Mutating a nanobody against a YopX domain protein

The target is the YopX protein domain-containing protein from a Bacteroidales bacterium: MEKLISWKRGIFSRTYTFYSNSLEIGFLKIGAWSNNAKGSINGKEYEFITKGLFKQETSIIDCKISSIVGTIIYNSWKSKAIIKLVDGTEYNWQYTNFWHTKWSLNKELYFINYKGSCFKGEIVSYISDELLIISGLFISNYYSQKNAAAAVT

The starting nanobody, numbered sequentially rather than by an antibody scheme, is: QVQLQESGGGLVQAGGSLRLSCAASGSGLRVLVMGWYRQAPGKQRELVAAIMSSGSTIYANSVKGRFTISRDNAANTVYLQMNSLKPEDTAVYYCNVLALLRGGPDRSYWGQGTQVTVSS

This is the structural model for those sequences.
């Protein structure tokens, strides 16, 4: 069954807030000086720790058990990513339109579809996994920050 | 139990057209997403197109503008209209369906595959 979720972020905020049926259900808070983040949906909390200089990877830590539960591997020249869970399951992340205002996370026909901007957007999920829903927004933020940094240098 | 009946495919000259269809049947079946994957010899299976129950579509970049996916929700049938075919489109095309059986979880179902061969 599909899930409908939205997000909002204030102009001066580093925090995305998730909503379902107009009720706040979670957040994704980006660190001020890093590509690290903390996210939660329905009380399930995850930490995103990014390491590396040129070939970066992000570890996903389940805060309840203090263990790595997945890794995000980036393909920056194609603006794509792969999420590898510790059980061996892999999900692909990619933009789905030219303007980079739509993107998806999928394994086969199991999709999480995103559309929006840095200030608000919508999610239609065919996957019941809070980690994956949060991760799809995290990766879009990662590429947004990476592209902004490249433009200044 | 879910049955997928695929039809269409075959041999066609470059620039030609083919239409694939896939009908899903089963007692208490609720179809969420339907789509097509293809696999050429020596290559990984790749998504060609998908269509959600809402009507929203996703296409691989290599087929945008040439292929059109559509569905008939009453018949639980997905169609792939393939126009302006190229030799690179030669592959086995697999119907894929994400569906819910009454009282059960979402499951992915695959067709047996249909050969499409595009000659120069």
């Amino acid at each position: 069954m599909e899930k409908l979720i939205s997000w909002k972020r204030g102009i001066f905020s580093r925090t995305y807030t998730f909503y379902s049926n107009s009720l706040e259900i979670g957040f994704l808070k980006i660190g001020a000086w890093s590509n690290n983040a903390k996210g939660s949906i329905n009380g399930k909390e995850y930490e995103f720790i990014t390491k590396g200089l040129f070939k970066q990877e992000t570890s996903i830590i389940d805060c309840k058990i203090s263990s790595i539960v997945g890794t995000i591997i980036y393909n920056s020249w194609k603006s794509k990513a792969i999420i590898k869970l510790v059980d061996g399951t892999e999900y692909n992340w990619q933009y789905t339109n030219f303007w980079h205002t739509k993107w998806s996370l999928n394994k086969e026909l199991y999709f999480i579809n995103y559309k929006g901007s840095c200030f608000k957007g919508e999610i239609v999920s065919y996957i019941s996994d809070e980690l994956l829903i949060i991760s799809g927004l995290f990766i879009s933020n990662y590429y947004s920050q990476k592209n902004a940094a490249a433009a200044v240098t | 139990q879910v049955q997928l009946q695929e039809s269409g495919g075959g041999l066609v000259q470059a620039g030609g057209s083919l239409r694939l269809s896939c009908a899903a049947s089963g007692s208490g079946l609720r179809v969420l997403v339907m789509g097509w994957y293809r696999q050429a010899p020596g290559k990984q299976r790749e998504l060609v197109a998908a269509i959600m129950s809402s009507g929203s579509t996703i296409y691989a970049n290599s087929v945008k503008g040439r292929f059109t996916i559509s569905r008939d929700n009453a018949a639980n049938t997905v169609y792939l209209q393939m126009n302006s075919l190229k030799p690179e489109d030669t592959a086995v095309y697999y119907c894929n369906v994400l569906a819910l059986l009454r009282g059960g979880p979402d499951r992915s179902y695959w067709g047996q595959g249909t050969q499409v061969t595009v000659s120069s």

Every structure and every verdict on binding here comes from computation, not measurement.

Briefly, what do I58D and D106Y together do to predicted binding?

Result: They impair it. In the parent, I58 in CDR2 rests against the target's F111, while D106 in CDR3 only grazes the target's M1, Y110 and Y126. The mutant has no reliable modelled pose. Putting a charge beside an aromatic ring could cost a hydrophobic contact, but either mutation may be responsible, and neither is kept.

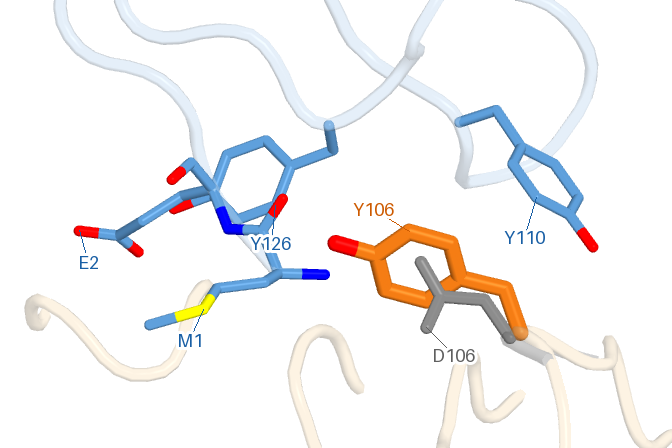
D106Y overlaid on the parent's pose near target M1, E2, Y110 and Y126, with the old side chain gray, the new one orange and the target's residues blue. Here and below, any dashes link polar atoms that lie close in one sampled model; the description keeps to bonds found in a majority of the models.

A basic question: what does S108D do to affinity for the target?

Result: It reduces the predicted affinity. The binder's S108, in CDR3, hydrogen bonds to the target's E108 and lies against the target's Y110, to which its backbone also hydrogen bonds. The aspartate variant cannot be placed with confidence. A likely reason is that its negative charge repels the glutamate that serine bonded to.

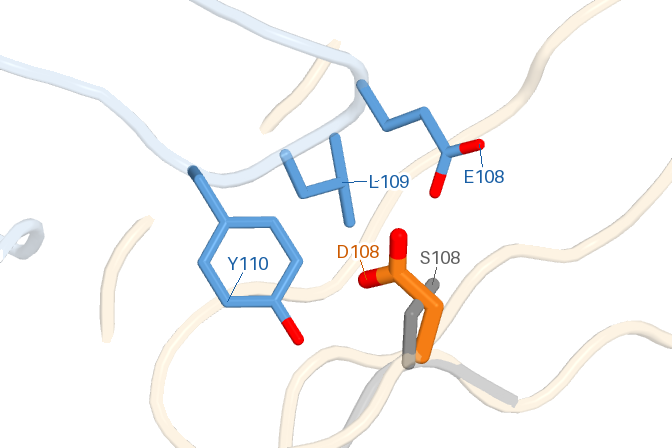
S108D overlaid on the parent's pose, with target E108, L109 and Y110.

What is the binding consequence of S108Y?

Result: Decline, as predicted against the unchanged parent. Tyrosine retains a hydroxyl, but holds it at the far end of a large, rigid ring. No dependable pose emerges, and the ring may simply not fit where serine meets the target's E108 and Y110. Serine stays.

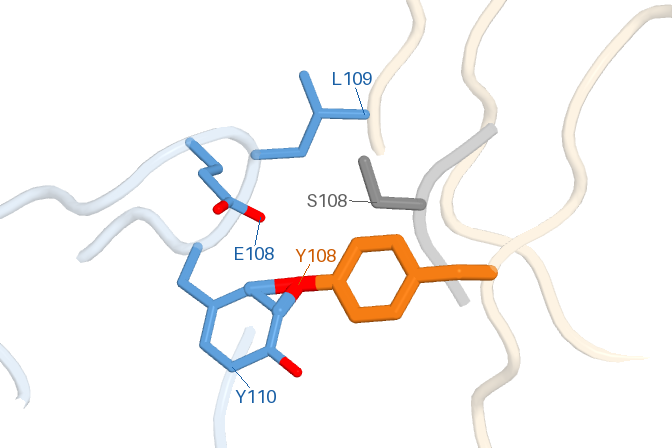
S108Y beside target E108, L109 and Y110.

Is the nanobody a worse binder after N96W than the parent is?

Result: Yes, it is predicted to bind worse. N96, at the base of CDR3, sits against the target's L109. Tryptophan is more hydrophobic and might seem a natural partner for leucine, but it is also much larger. The mutant's placement is uncertain, which suggests too little room here.

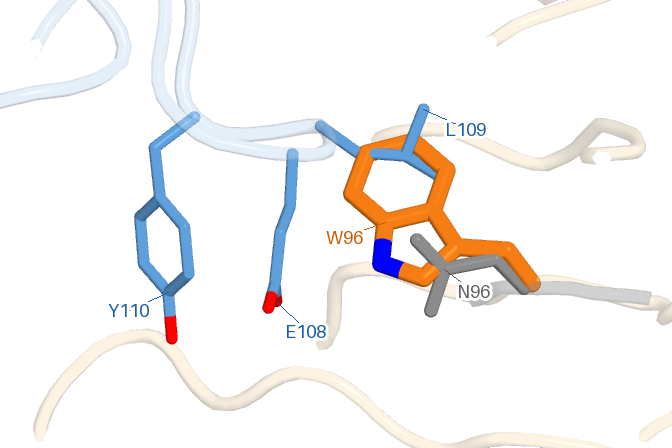
N96W overlaid on the parent's pose, with target E108, L109 and Y110.

In what direction, if any, would V33R move binding?

Result: Downward, in the prediction. V33 in CDR1 makes nonpolar contacts with the target's L109 and Y126. Arginine brings a long, charged side chain to a spot filled by a compact, oily one, which probably explains why no convincing complex is modelled. The starting design remains the parent.

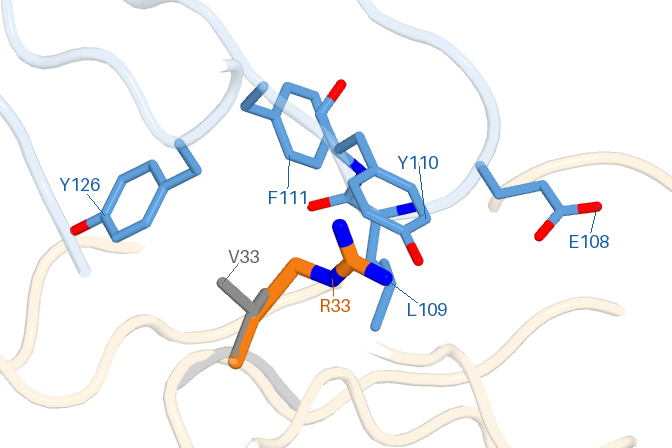
V33R overlaid on the parent's pose among target E108, L109, Y110, F111 and Y126.

Briefly, how does M52F affect binding?

Result: It improves predicted binding. M52 in CDR2 lies against the target's F111 and Y126. Phenylalanine keeps both contacts and also reaches the target's N113, although the binder's A50 loses its close contact with F111. A flat, nonpolar ring plausibly fits these aromatic neighbours better than a flexible methionine does. The M52F design becomes the parent.

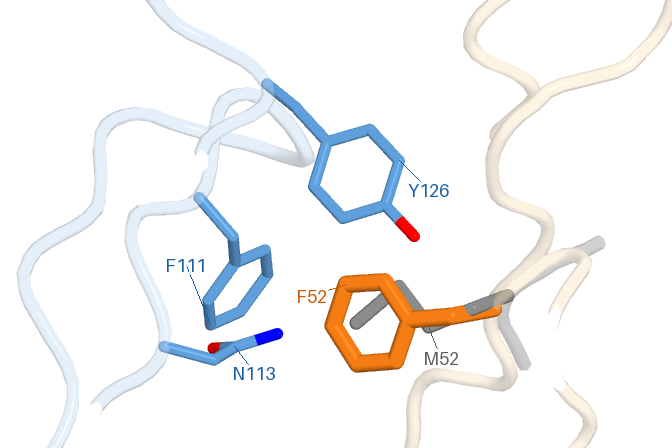
M52F beside target F111, N113 and Y126.

What do V33W and L98F, made together, do to affinity?

Result: They reduce the predicted affinity sharply. Both parent residues touch the target's L109, with V33 also meeting Y126 and L98, in CDR3, also meeting the target's Y110. The double mutant has no trustworthy pose. Two added rings may crowd L109, though their separate effects cannot be told apart, and both are dropped.

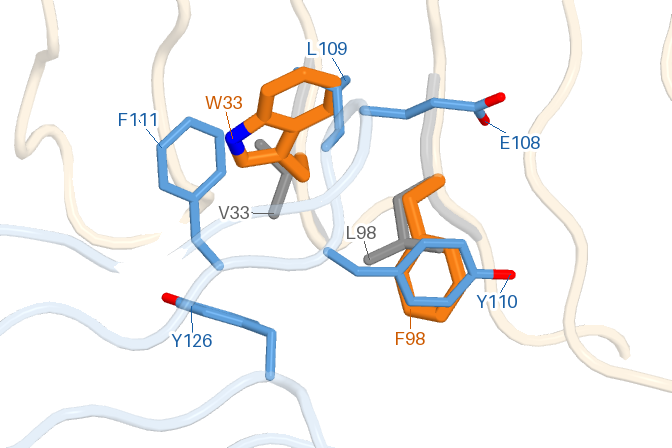
V33W and L98F overlaid on the parent's pose, with target E108, L109, Y110, F111 and Y126.

How would you sum up the binding consequence of V33P?

Result: Decline, and the predicted drop is large. Proline is close to valine in size, yet the contacts with the target's L109 and Y126 give way to an uncertain pose. Proline restricts the backbone and lacks an amide hydrogen, so it may distort the end of CDR1 that presents this side chain.

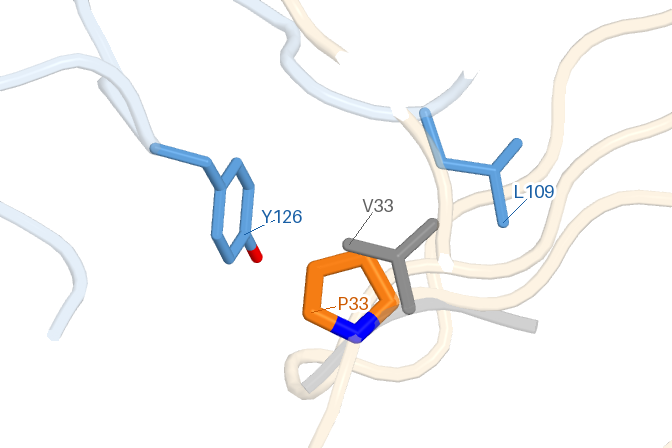
V33P overlaid on the parent's pose, with target L109 and Y126.

Does the design carrying L32R and N96W bind worse than the parent?

Result: Yes, it is predicted to bind far worse. In the parent, L32 in CDR1 leans on the target's Y126 and N96 on its L109; the mutant cannot be positioned reliably. N96W was already unfavorable alone in the starting design, so this result says little about arginine at 32. Neither mutation is retained.

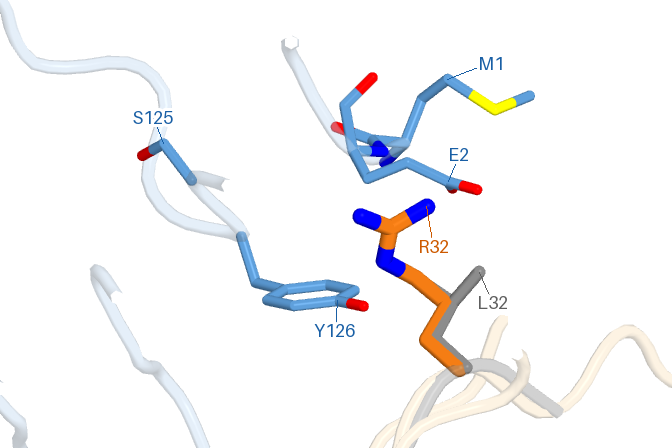
L32R overlaid on the parent's pose near target M1, E2, S125 and Y126.

Which way, if at all, would L32A move binding?

Result: Downward, according to the model. Alanine still touches the target's Y126, as leucine does, so the contact partner is unchanged. A lone methyl group presumably covers less of the ring and buries less nonpolar surface. Leucine stays.

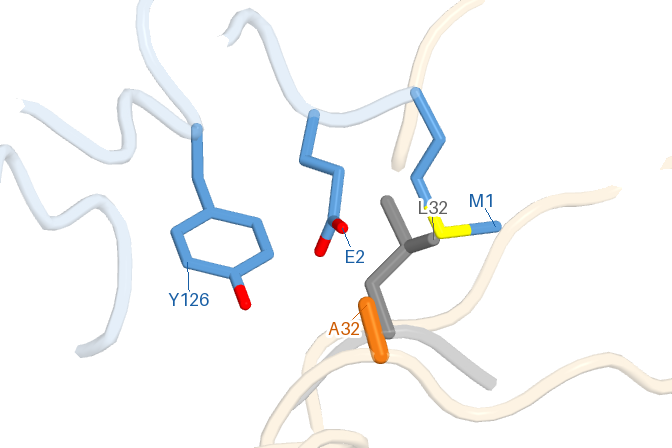
L32A beside target M1, E2 and Y126.

In brief, what do F52Y and R107G together mean for binding?

Result: They greatly impair predicted binding. The parent's F52 sits against the target's F111, N113 and Y126, while R107 in CDR3 only brushes the target's Y110. No credible pose is found for the mutant. The added hydroxyl might be hard to accommodate, or glycine might loosen CDR3; the paired change cannot distinguish these possibilities.

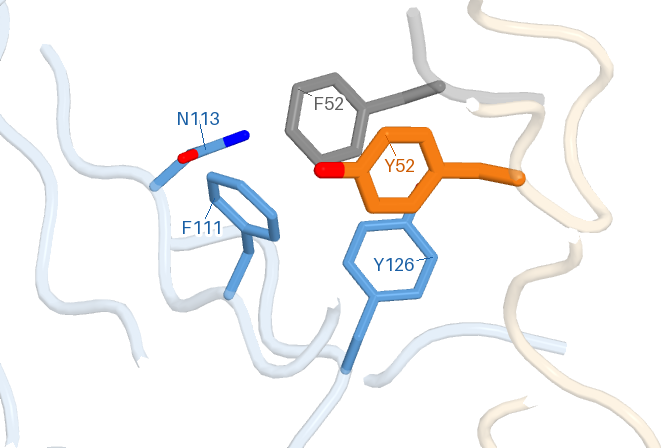
F52Y beside target F111, N113 and Y126.

What happens to affinity when A50G is combined with S108G?

Result: The predicted affinity falls steeply. In this parent, A50 in CDR2 lightly touches the target's L109 and F111, and S108 hydrogen bonds to the target's E108. Glycine removes both side chains and makes the backbone more flexible, and the modelled pose becomes unreliable. Losing the serine hydroxyl may contribute, but A50G could matter too.

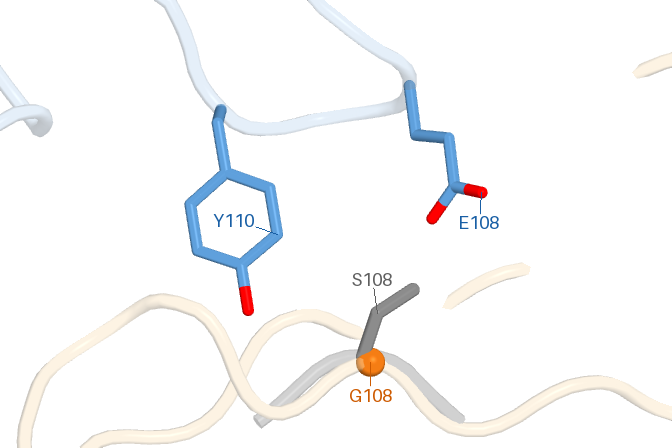
S108G overlaid on the parent's pose, with target E108 and Y110.

What verdict describes the binding consequence of L98Y?

Result: Decline, predicted to be severe. L98 nestles against the target's L109 and Y110, whereas the tyrosine variant has no well-defined placement. Taken with the earlier design containing L98F, this suggests that a branched aliphatic side chain fits here better than a ring, though only tyrosine is tested alone.

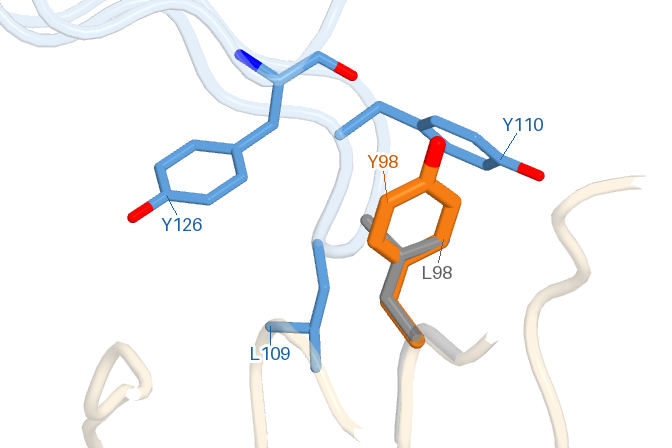
L98Y overlaid on the parent's pose, with target L109, Y110 and Y126.

Is the nanobody any worse a binder after G35S?

Result: Yes, much worse in the prediction. G35, at the end of CDR1, makes only glancing contact with the target's L109, yet the serine variant yields no confident complex. That faint contact hardly explains the loss. Perhaps the absence of a side chain is what leaves room for L109.

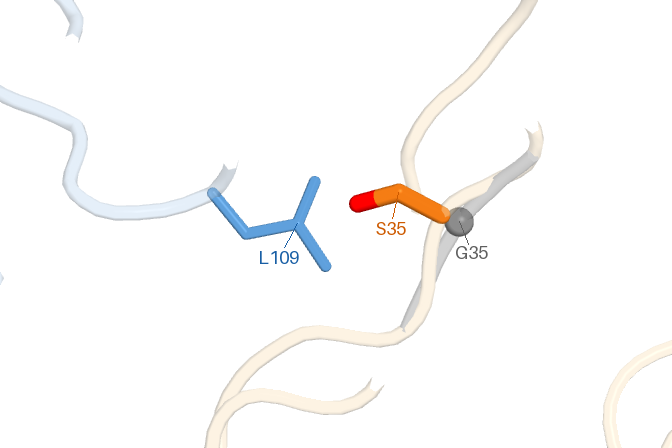
G35S overlaid on the parent's pose next to target L109.

In what direction, if any, does V33I shift binding?

Result: Downward, as computed. Isoleucine touches the target's L109 and Y126 just as valine does, so the contacts do not explain the difference. With arginine, proline and now a single extra carbon all disfavored, position 33 appears to need a close match in shape. The M52F design is still the parent.

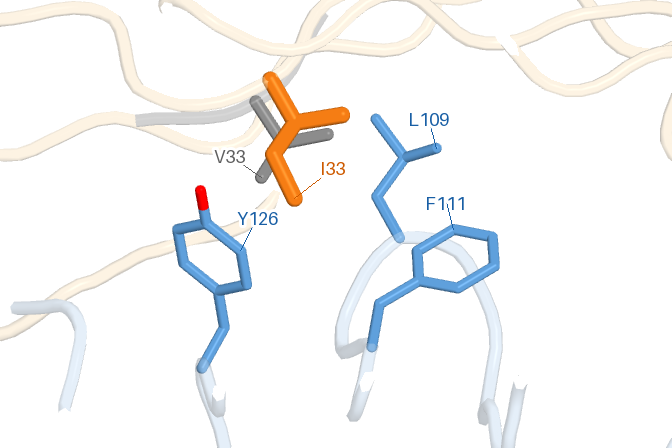
V33I beside target L109, F111 and Y126.

Briefly, what is the effect of S54T with L100G on binding?

Result: Predicted binding improves. S54 in CDR2 has no consistent target contact, whereas threonine, with its extra methyl group, rests on the target's V124. In CDR3, L100 only skims the target's M1, and glycine makes no lasting contact. Elsewhere, the binder's S53 gains side-chain and backbone hydrogen bonds to the target's Y126, and the backbone of S108 regains its hydrogen bond to the target's Y110.

The new nonpolar contact may help seat CDR2, but removing the leucine could also let the loops settle, so neither mutation can take the credit alone. Both join M52F in the new parent.

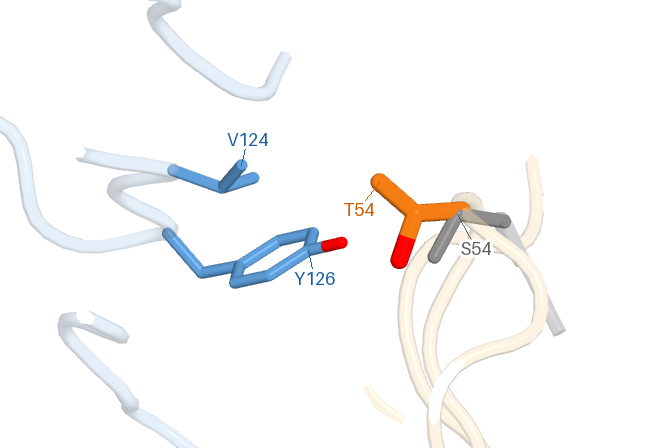
S54T beside target V124 and Y126.

Another basic question: what does S108Q do to affinity for the target?

Result: It raises the predicted affinity greatly. In this parent, S108 lies against the target's Y110 and hydrogen bonds to it through the backbone. Glutamine gives up that bond but stays against Y110, packs along the target's E108, and hydrogen bonds both to E108 and to the backbone of the target's L109. The binder's framework residue Y37 loses its contact with L109.

Glutamine's neutral amide can donate and accept hydrogen bonds from the end of a flexible arm. That probably suits this site better than the charge of aspartate, the bulk of tyrosine, the short reach of serine or the missing side chain of glycine. The mutation is kept.

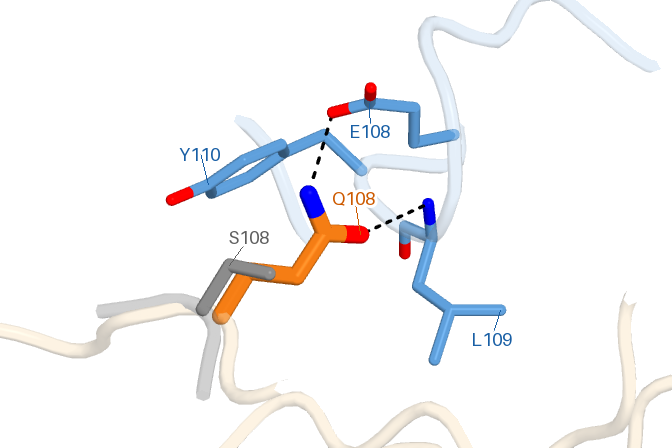
S108Q beside target E108, L109 and Y110.

The best design overall carries M52F, S54T, L100G and S108Q. It has a confidently modelled interface and is predicted to bind far better than the starting nanobody.

Its sequence is: QVQLQESGGGLVQAGGSLRLSCAASGSGLRVLVMGWYRQAPGKQRELVAAIFSTGSTIYANSVKGRFTISRDNAANTVYLQMNSLKPEDTAVYYCNVLAGLRGGPDRQYWGQGTQVTVSS

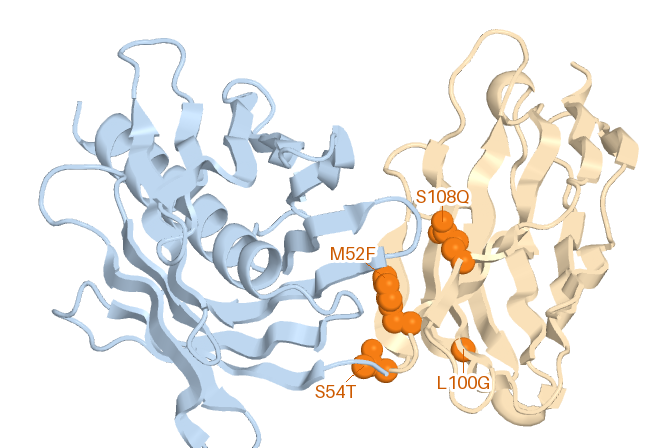
The whole final complex, with the target pale blue, the binder pale orange and the side chains that differ from the start as orange spheres.

On this target, the predictions favor a close fit around L109 and Y110. The binder supplies it with valine at 33, asparagine at 96 and leucine at 98, and with glycine at 35 apparently leaving space. At the target's E108, they favor neutral hydrogen-bonding partners: glutamine at binder position 108, supported by framework Y37, which bonds to the glutamate's backbone, and framework W110, which lies against the residue.

Around the target's F111 and Y126, the predictions favor nonpolar cover from phenylalanine at 52, leucine at 32 and isoleucine at 58. Small polar residues line the edge of the final model: the binder's S53 hydrogen bonds to the target's E2 and Y126, its D106 bonds to the backbone of M1, and its T54, introduced along with G100, rests on V124.

The predictions argue against added bulk around the target's L109, even as little as serine at 35 or isoleucine at 33. They also disfavor arginine or proline at 33, trimming L32 to alanine, and an acid or a bulky ring at binder position 108.